A histidine on a short helical stretch, with a second histidine two residues along, marks this site on the YtkA-like domain-containing protein from Stappiaceae. The binder was an antibody Fv, numbered here sequentially along each chain; residues without a VH or VL label belong to the target.

Target sequence: MTGNIAKAICFVAVTPFLSAAPAFADCGDETGLLIKGDTAVLHATPPPSALEVGEPFALTLEICEAAAGMEVIRLNARMPAHGHGMNYEPELSRLDDGRYLAEGMLLHMPGEWEFVVDVRSSDQSERLTAAVDLKP

Starting design: VH: EVQLVQSGAEVKKPGSSVKVSCKASGYTSDKDASHWVRQAPGQGLEWIGEISIEYGTTNYNQKFKDRATLTVDKSTSTAYMELSSLRSEDTAVYYCARTYLDEEDKSAKFIWGQGTLVTVSS VL: DIQMTQSPSSVSASVGDRVTITCKASQGFFGNVAWYQQKPGKSPKLLIYADGNLGSGVPSRFSDSGSGTDFTLTISSLQPEDFATYFCQQNDFFPKTFGGGTKVEIK

A model of the two together, with the target as the first chain:
């Protein structure tokens, strides 16, 4: 039998990378995509440069600025110059730390896309957009 | 102003193919898409598919995927739709539509061709 | 596929009448609905697109409203040139789908 690893102490001199989750007050300096509306701001990862035509991906959303009680209700991607969206609706879920995860994203054509996020509280709603240029 | 001119009416036998052309004149952008929609006599509208002018990539309504072929010739600003294995229920007016991006509101706007009647009868 | 069910299939109205046309989606989507006008022998003309915007040159008597699965086109005061067939279309998911149409006729 191979050696004993049960007692291995996994402490690491881990230099923690300063996370982009800075209490959701300021996330404009992260490498990602800001999605802005009139008053609300969200930050999306991974950045557009990591996306490929026809490859499924997940998008993680952080709320940077929003009125109290705002929640992400819907996420979509569309091609304004083509007049259509994705072939399938992504699955949106809320994470324990207040972020949102959109799974099953797929940008099936090259060209200019637009992420569209709807946010809502009990008495207001807002639509946020950001452009994404997807190369073939 | 952009105008779309389609090829003339066609009479076809079942089992044959038809190819409809759609020529754009006036200002156009290669960022646009060409769409195809049909309307059977007295019926509503049915979207067939689209083709990116810039990249030639296509996206089809699954109902037509095995029979429709969309192409574009950028040098003549002409889009084509070919529909094979024709049946009587394919009798319809076939429209091309060209999106263009409105610079002010950044949304696609449709300009429609005049339509091409395709009649499939034995 | 998202089925768009339009009602009524026809309406008889007089000049000056308020006309309301409804379109119901078979499931939820992102609310991107367009409305078209079509006169006999002509191609469709865009009336209203994304987020309730009027198409170019479309008079302000045309408006839409709705959310979720229920959408409405309103013509606030019908004019002689408005006698036509009207279609809704959803533009969020493939395939793009149209309503069955509503014919607005002279009473």

All structures and outcomes were computed, and none was confirmed by experiment.

The first step combined VH Glu50→Tyr and VH Thr57→Ala in CDR-H2. The glutamate had hydrogen-bonded to His84 and lain against Met109, while the threonine touched Pro110. Predicted binding was far weaker than for the starting design. The variant could not be placed reliably, and this step alone could not apportion the loss.

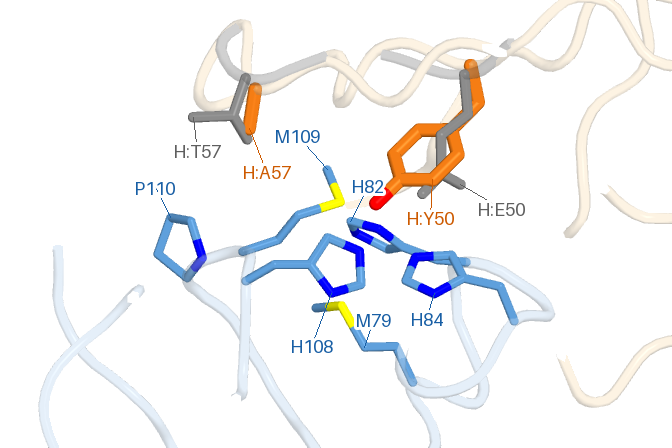
VH Glu50→Tyr and VH Thr57→Ala are overlaid on the earlier pose near His84, Met109 and Pro110, with old side chains gray, new ones orange and target residues blue. Each close-up shows one of several predicted models, with close polar atoms joined by dashes; the text follows the consensus of the predictions, so the two can differ.

VH Tyr55→Asp replaced a CDR-H2 ring that rested on Pro110 and Pro136. The calculation disfavored it and left its pose uncertain. Aromatic faces pack well against proline, and a short, charged side chain probably could not supply that surface.

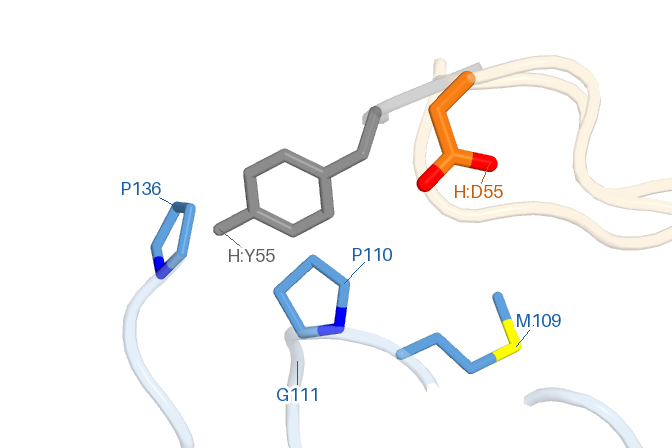
VH Tyr55→Asp is shown beside Pro110 and Pro136.

Next, VH Glu50→Tyr was made alone, exchanging the hydrogen-bond partner of His84. It scored far below the running best, so this substitution sufficed for a large loss even with VH Thr57 intact. No dependable structure emerged, but tyrosine likely crowded a polar spot suited to a carboxylate.

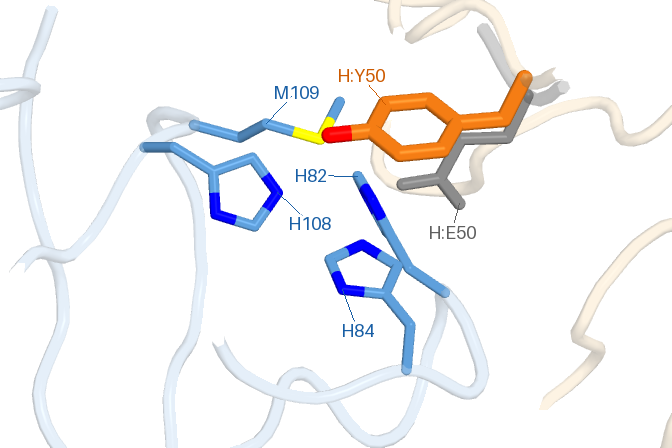
VH Glu50→Tyr is overlaid on the earlier pose among His82, His84, His108 and Met109.

In CDR-H1, VH Lys31→Thr altered a residue that only grazed Ala81 and His82. The variant was predicted to bind more weakly, and its placement was unclear. Those faint contacts did not explain the loss, though the lysine's reach or charge may have mattered.

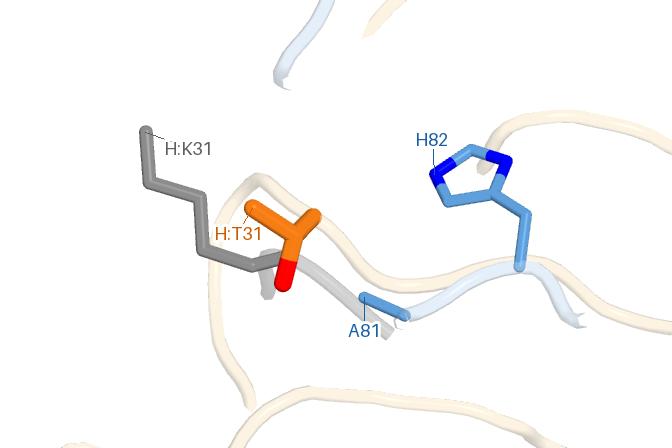
VH Lys31→Thr appears with Ala81 and His82.

VH Tyr55→Met came with VL Phe30→Gly, exchanging both the ring on Pro110 and Pro136 and a CDR-L1 ring lying across Arg74, Leu75, Asn76 and Glu89. By the model, this variant was much less likely to bind. Its contacts could not be assigned, but it plausibly lost packing at two separate patches.

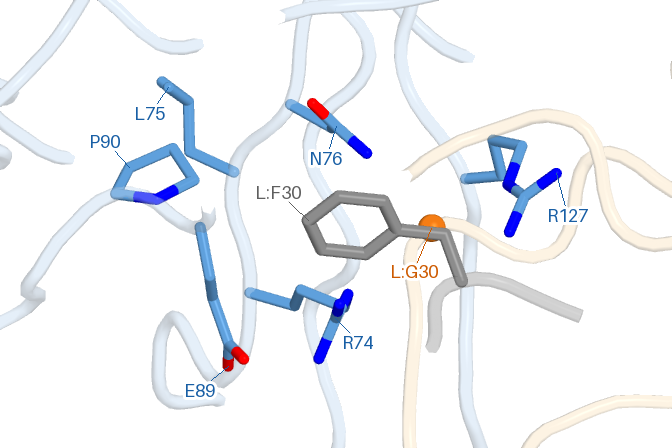
VL Phe30→Gly is drawn against Arg74, Leu75, Asn76 and Glu89.

VH Ala33→Tyr enlarged a CDR-H1 side chain that sat against His82. The calculation strongly disfavored it and settled on no clear arrangement. A methyl group probably left room for the histidine that a phenol ring did not.

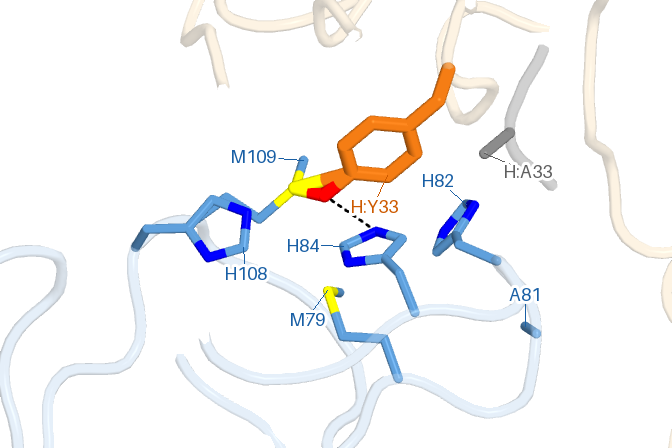
VH Ala33→Tyr is shown near Met79, His82 and His84.

Its neighbor was changed by VH Asp32→Glu, lengthening an acid at the fringe of Ala81 and His82. Predicted binding was essentially unchanged, and the substitution was not kept. Glutamate stayed just as peripheral, presumably because its extra length reached no partner.

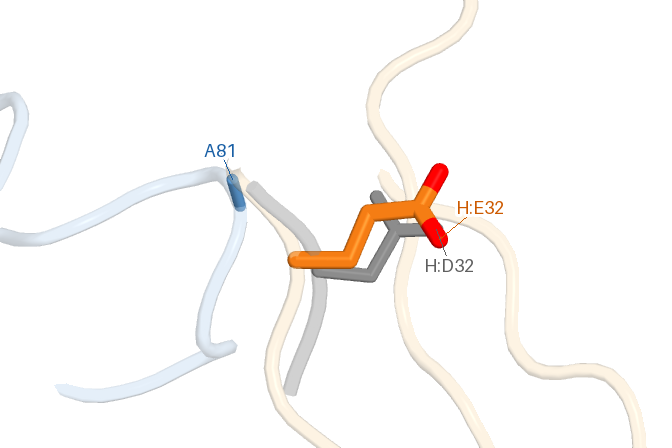
VH Asp32→Glu appears beside Ala81.

VH Tyr55→Ala and VL Phe30→Val put small aliphatic groups in place of the rings on the two prolines and on the Arg74 strand. The pair scored far below the running best, without a trustworthy pose. Small hydrophobic groups apparently could not replace both broad faces, although the separate costs remained unknown.

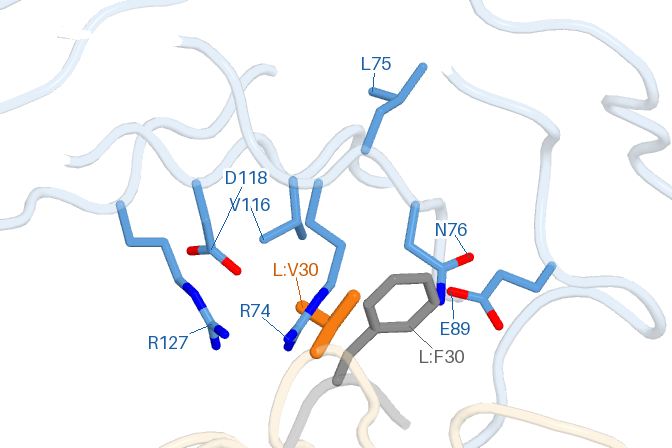
VL Phe30→Val is shown with Arg74, Asn76, Glu89 and Arg127.

VH Ser52→Asn changed a CDR-H2 residue in marginal contact with His82 and Met109. Predicted binding was weaker. The new contacts were unresolved; perhaps the larger amide fitted poorly so near the histidine.

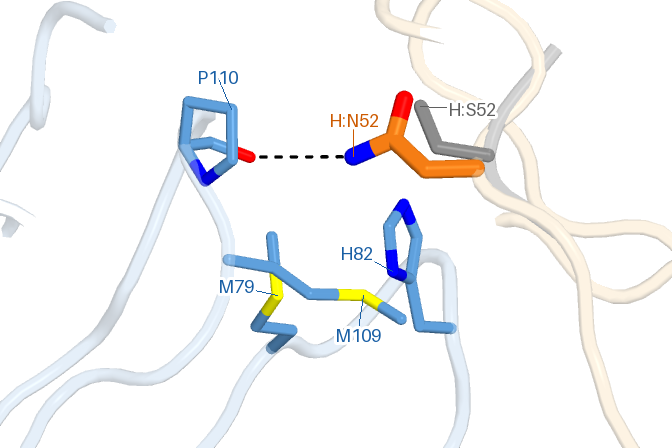
VH Ser52→Asn is drawn near His82, Met109 and Pro110.

VH Tyr55→Met was then made alone at the contact with Pro110 and Pro136. It was predicted to bind far more weakly, with no reliable geometry. Since aspartate had also lost ground here, though less, the prolines seemed to need tyrosine's flat ring more than hydrophobicity as such.

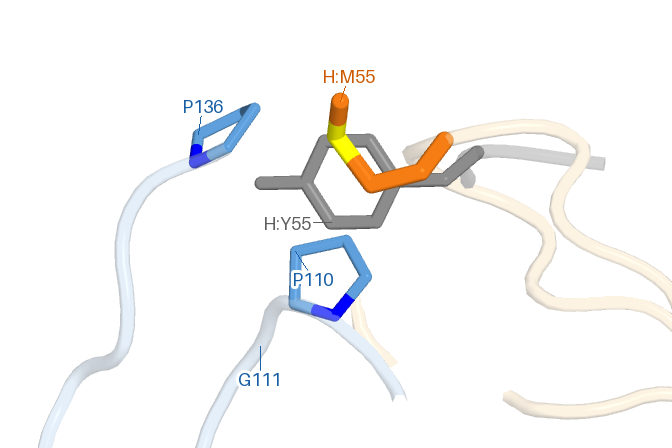
VH Tyr55→Met appears with Pro110, Gly111 and Pro136.

Another step joined VH Lys31→Arg, at the edge of Ala81 and His82, with VL Asn91→Ser in CDR-L3, where the asparagine brushed Gly83, His84 and Gly85. The variant scored below the starting design, which remained the running best. With the complex poorly defined and neither substitution isolated, the cause stayed open.

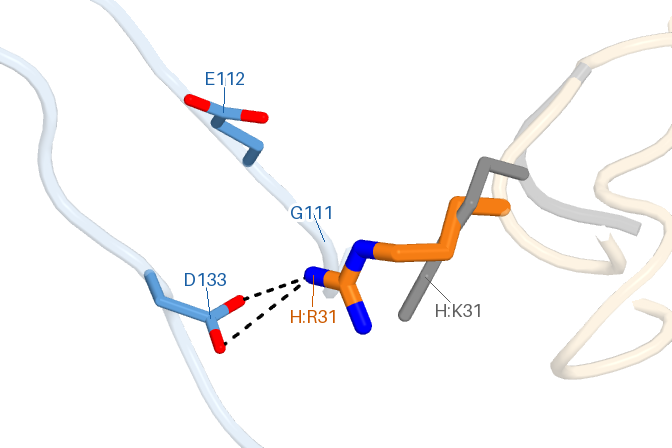
VH Lys31→Arg is shown near Gly111, Glu112 and Asp133.

VH Lys106→Asn in CDR-H3 was paired with VL Phe94→Leu in CDR-L3. The lysine had no consistent partner, while the phenylalanine lay against His84, Asn87 and His108. This variant was predicted to bind more tightly and became the running best. The asparagine hydrogen-bonded to Glu114, the leucine retained the His84 contact, and VH Glu50 gained a hydrogen bond to His82. Either the new polar contact or an easier fit around the histidines could have been responsible.

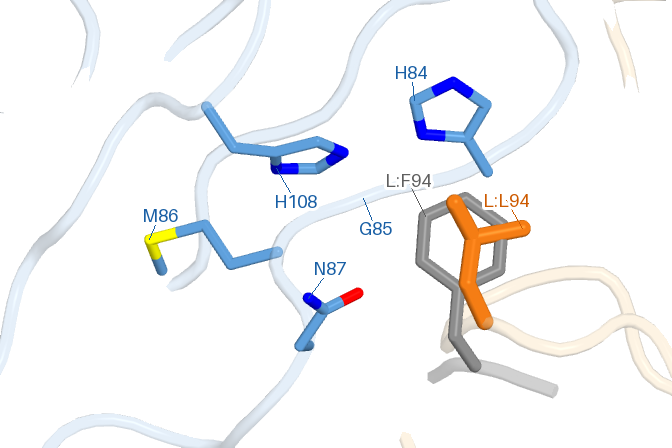
VL Phe94→Leu is drawn against His84, Asn87 and His108.

On that background, VL Phe29→Leu changed a CDR-L1 residue whose backbone hydrogen-bonded to Arg74. The calculation favored it, and it was carried forward. The backbone bond persisted, VL Asp51 formed a salt bridge with Arg127, and a backbone bond to Gly85 passed from VL Asp92 to VL Asn91. Meanwhile VH Leu101 lost contact with Pro80, and VH Asn106 its bond to Glu114. These mixed changes offered no clear explanation, though leucine may have let the loop settle differently.

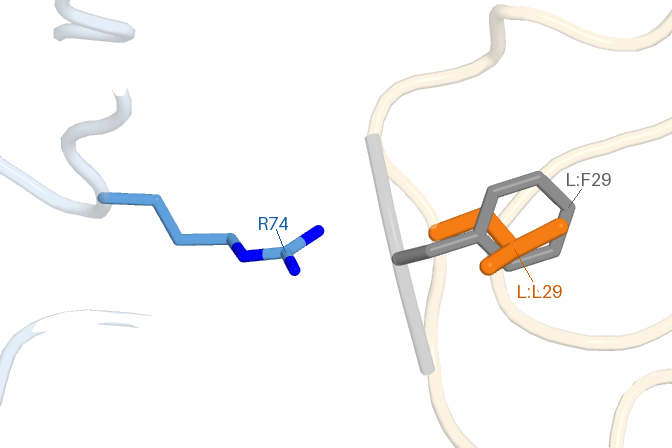
VL Phe29→Leu appears beside Arg74.

VL Lys96→Leu replaced a CDR-L3 side chain that donated a hydrogen bond to the Gly83 backbone. Predicted binding was far stronger, making this the running best. Leucine itself only skimmed Gly83 and His84. Elsewhere, VH Lys31 gained packing and a salt bridge with Glu112, VH Leu101 returned to Pro80, and the VL Asp51 bridge to Arg127 disappeared. A likely reason was that burying the lysine's charge near the histidines had cost more than its hydrogen bond repaid.

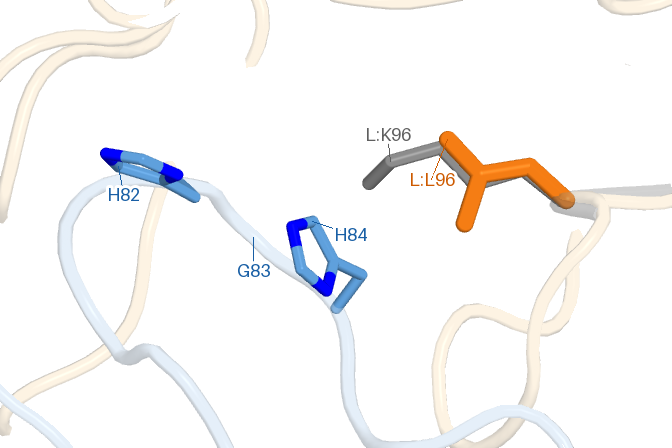
VL Lys96→Leu is shown with His82, Gly83 and His84.

VL Phe93→Leu exchanged the CDR-L3 ring resting on Tyr88 and Glu89. It scored about level with the running best and was not retained. Leucine touched the same residues, suggesting that aromaticity was dispensable here. Other shifts seemed to cancel: VL Gln27 gained a hydrogen bond to Glu89, for example, as VL Phe30 lost contact with it.

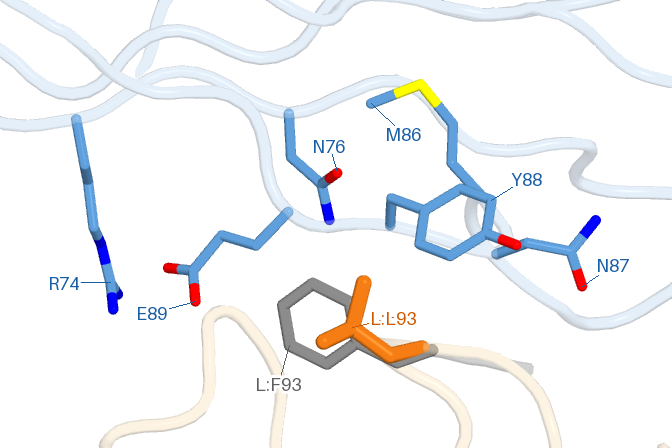
VL Phe93→Leu is drawn near Tyr88 and Glu89.

VL Leu94→Glu introduced an acid where leucine, in the running best, contacted His84, Asn87 and His108 and shared a backbone hydrogen bond with Met86. By the model, the variant was about equally likely to bind, so leucine stayed. Glutamate kept the His84 and Met86 contacts and hydrogen-bonded to His108, while VH Asn59 lost its own bond to that histidine, probably an even trade.

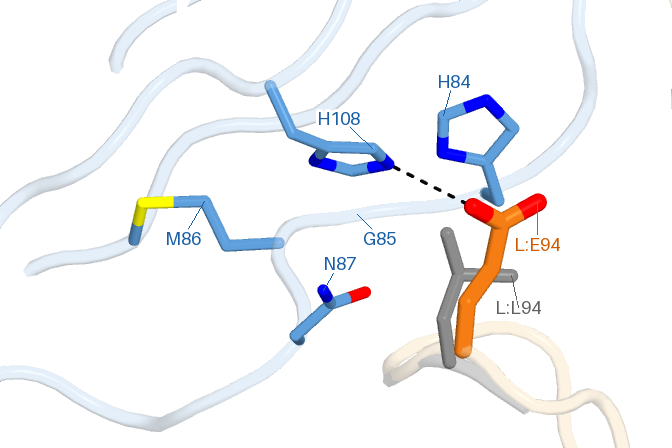
VL Leu94→Glu appears with His84, Met86 and His108.

The best design overall carried VH Lys106→Asn, VL Phe29→Leu, VL Phe94→Leu and VL Lys96→Leu. It had a confidently modelled interface and was predicted to bind far more tightly than the start.

Final design: VH: EVQLVQSGAEVKKPGSSVKVSCKASGYTSDKDASHWVRQAPGQGLEWIGEISIEYGTTNYNQKFKDRATLTVDKSTSTAYMELSSLRSEDTAVYYCARTYLDEEDNSAKFIWGQGTLVTVSS VL: DIQMTQSPSSVSASVGDRVTITCKASQGLFGNVAWYQQKPGKSPKLLIYADGNLGSGVPSRFSDSGSGTDFTLTISSLQPEDFATYFCQQNDFLPLTFGGGTKVEIK

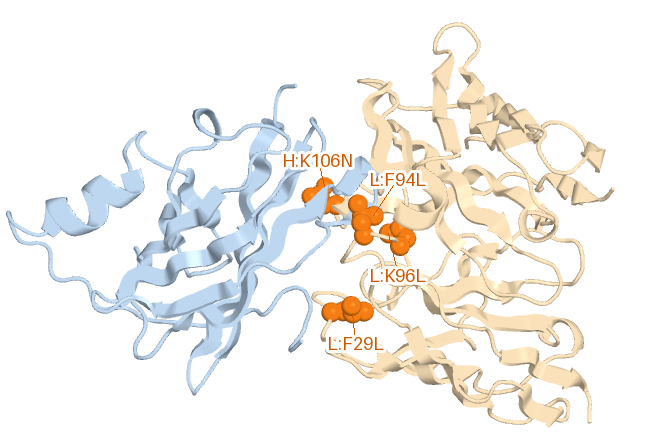
The final complex is shown with the target pale blue, the binder pale orange and side chains that differ from the start as orange spheres.

Taken together, the predictions favored a close fit around His82 and His84, with small side chains at VH positions 33 and 52 and a hydrogen-bonding glutamate at VH position 50. VH His35 and VH Thr99 held the nearby target backbone but were never varied. Beside Gly83, neutral leucine was much preferred to lysine at VL position 96. Farther out, the predictions favored the VH Tyr55 ring on Pro110 and Pro136, and VH Lys31 within reach of Glu112. Support for VL Phe30 on the Arg74 strand and VH Asn106 near Glu114 came only from paired substitutions. VL position 29 did better with leucine than phenylalanine, while VL positions 93 and 94 tolerated some variety. The calculation argued against adding VH bulk beside the central histidines, removing the ring from the proline patch, or leaving a positive charge against Gly83.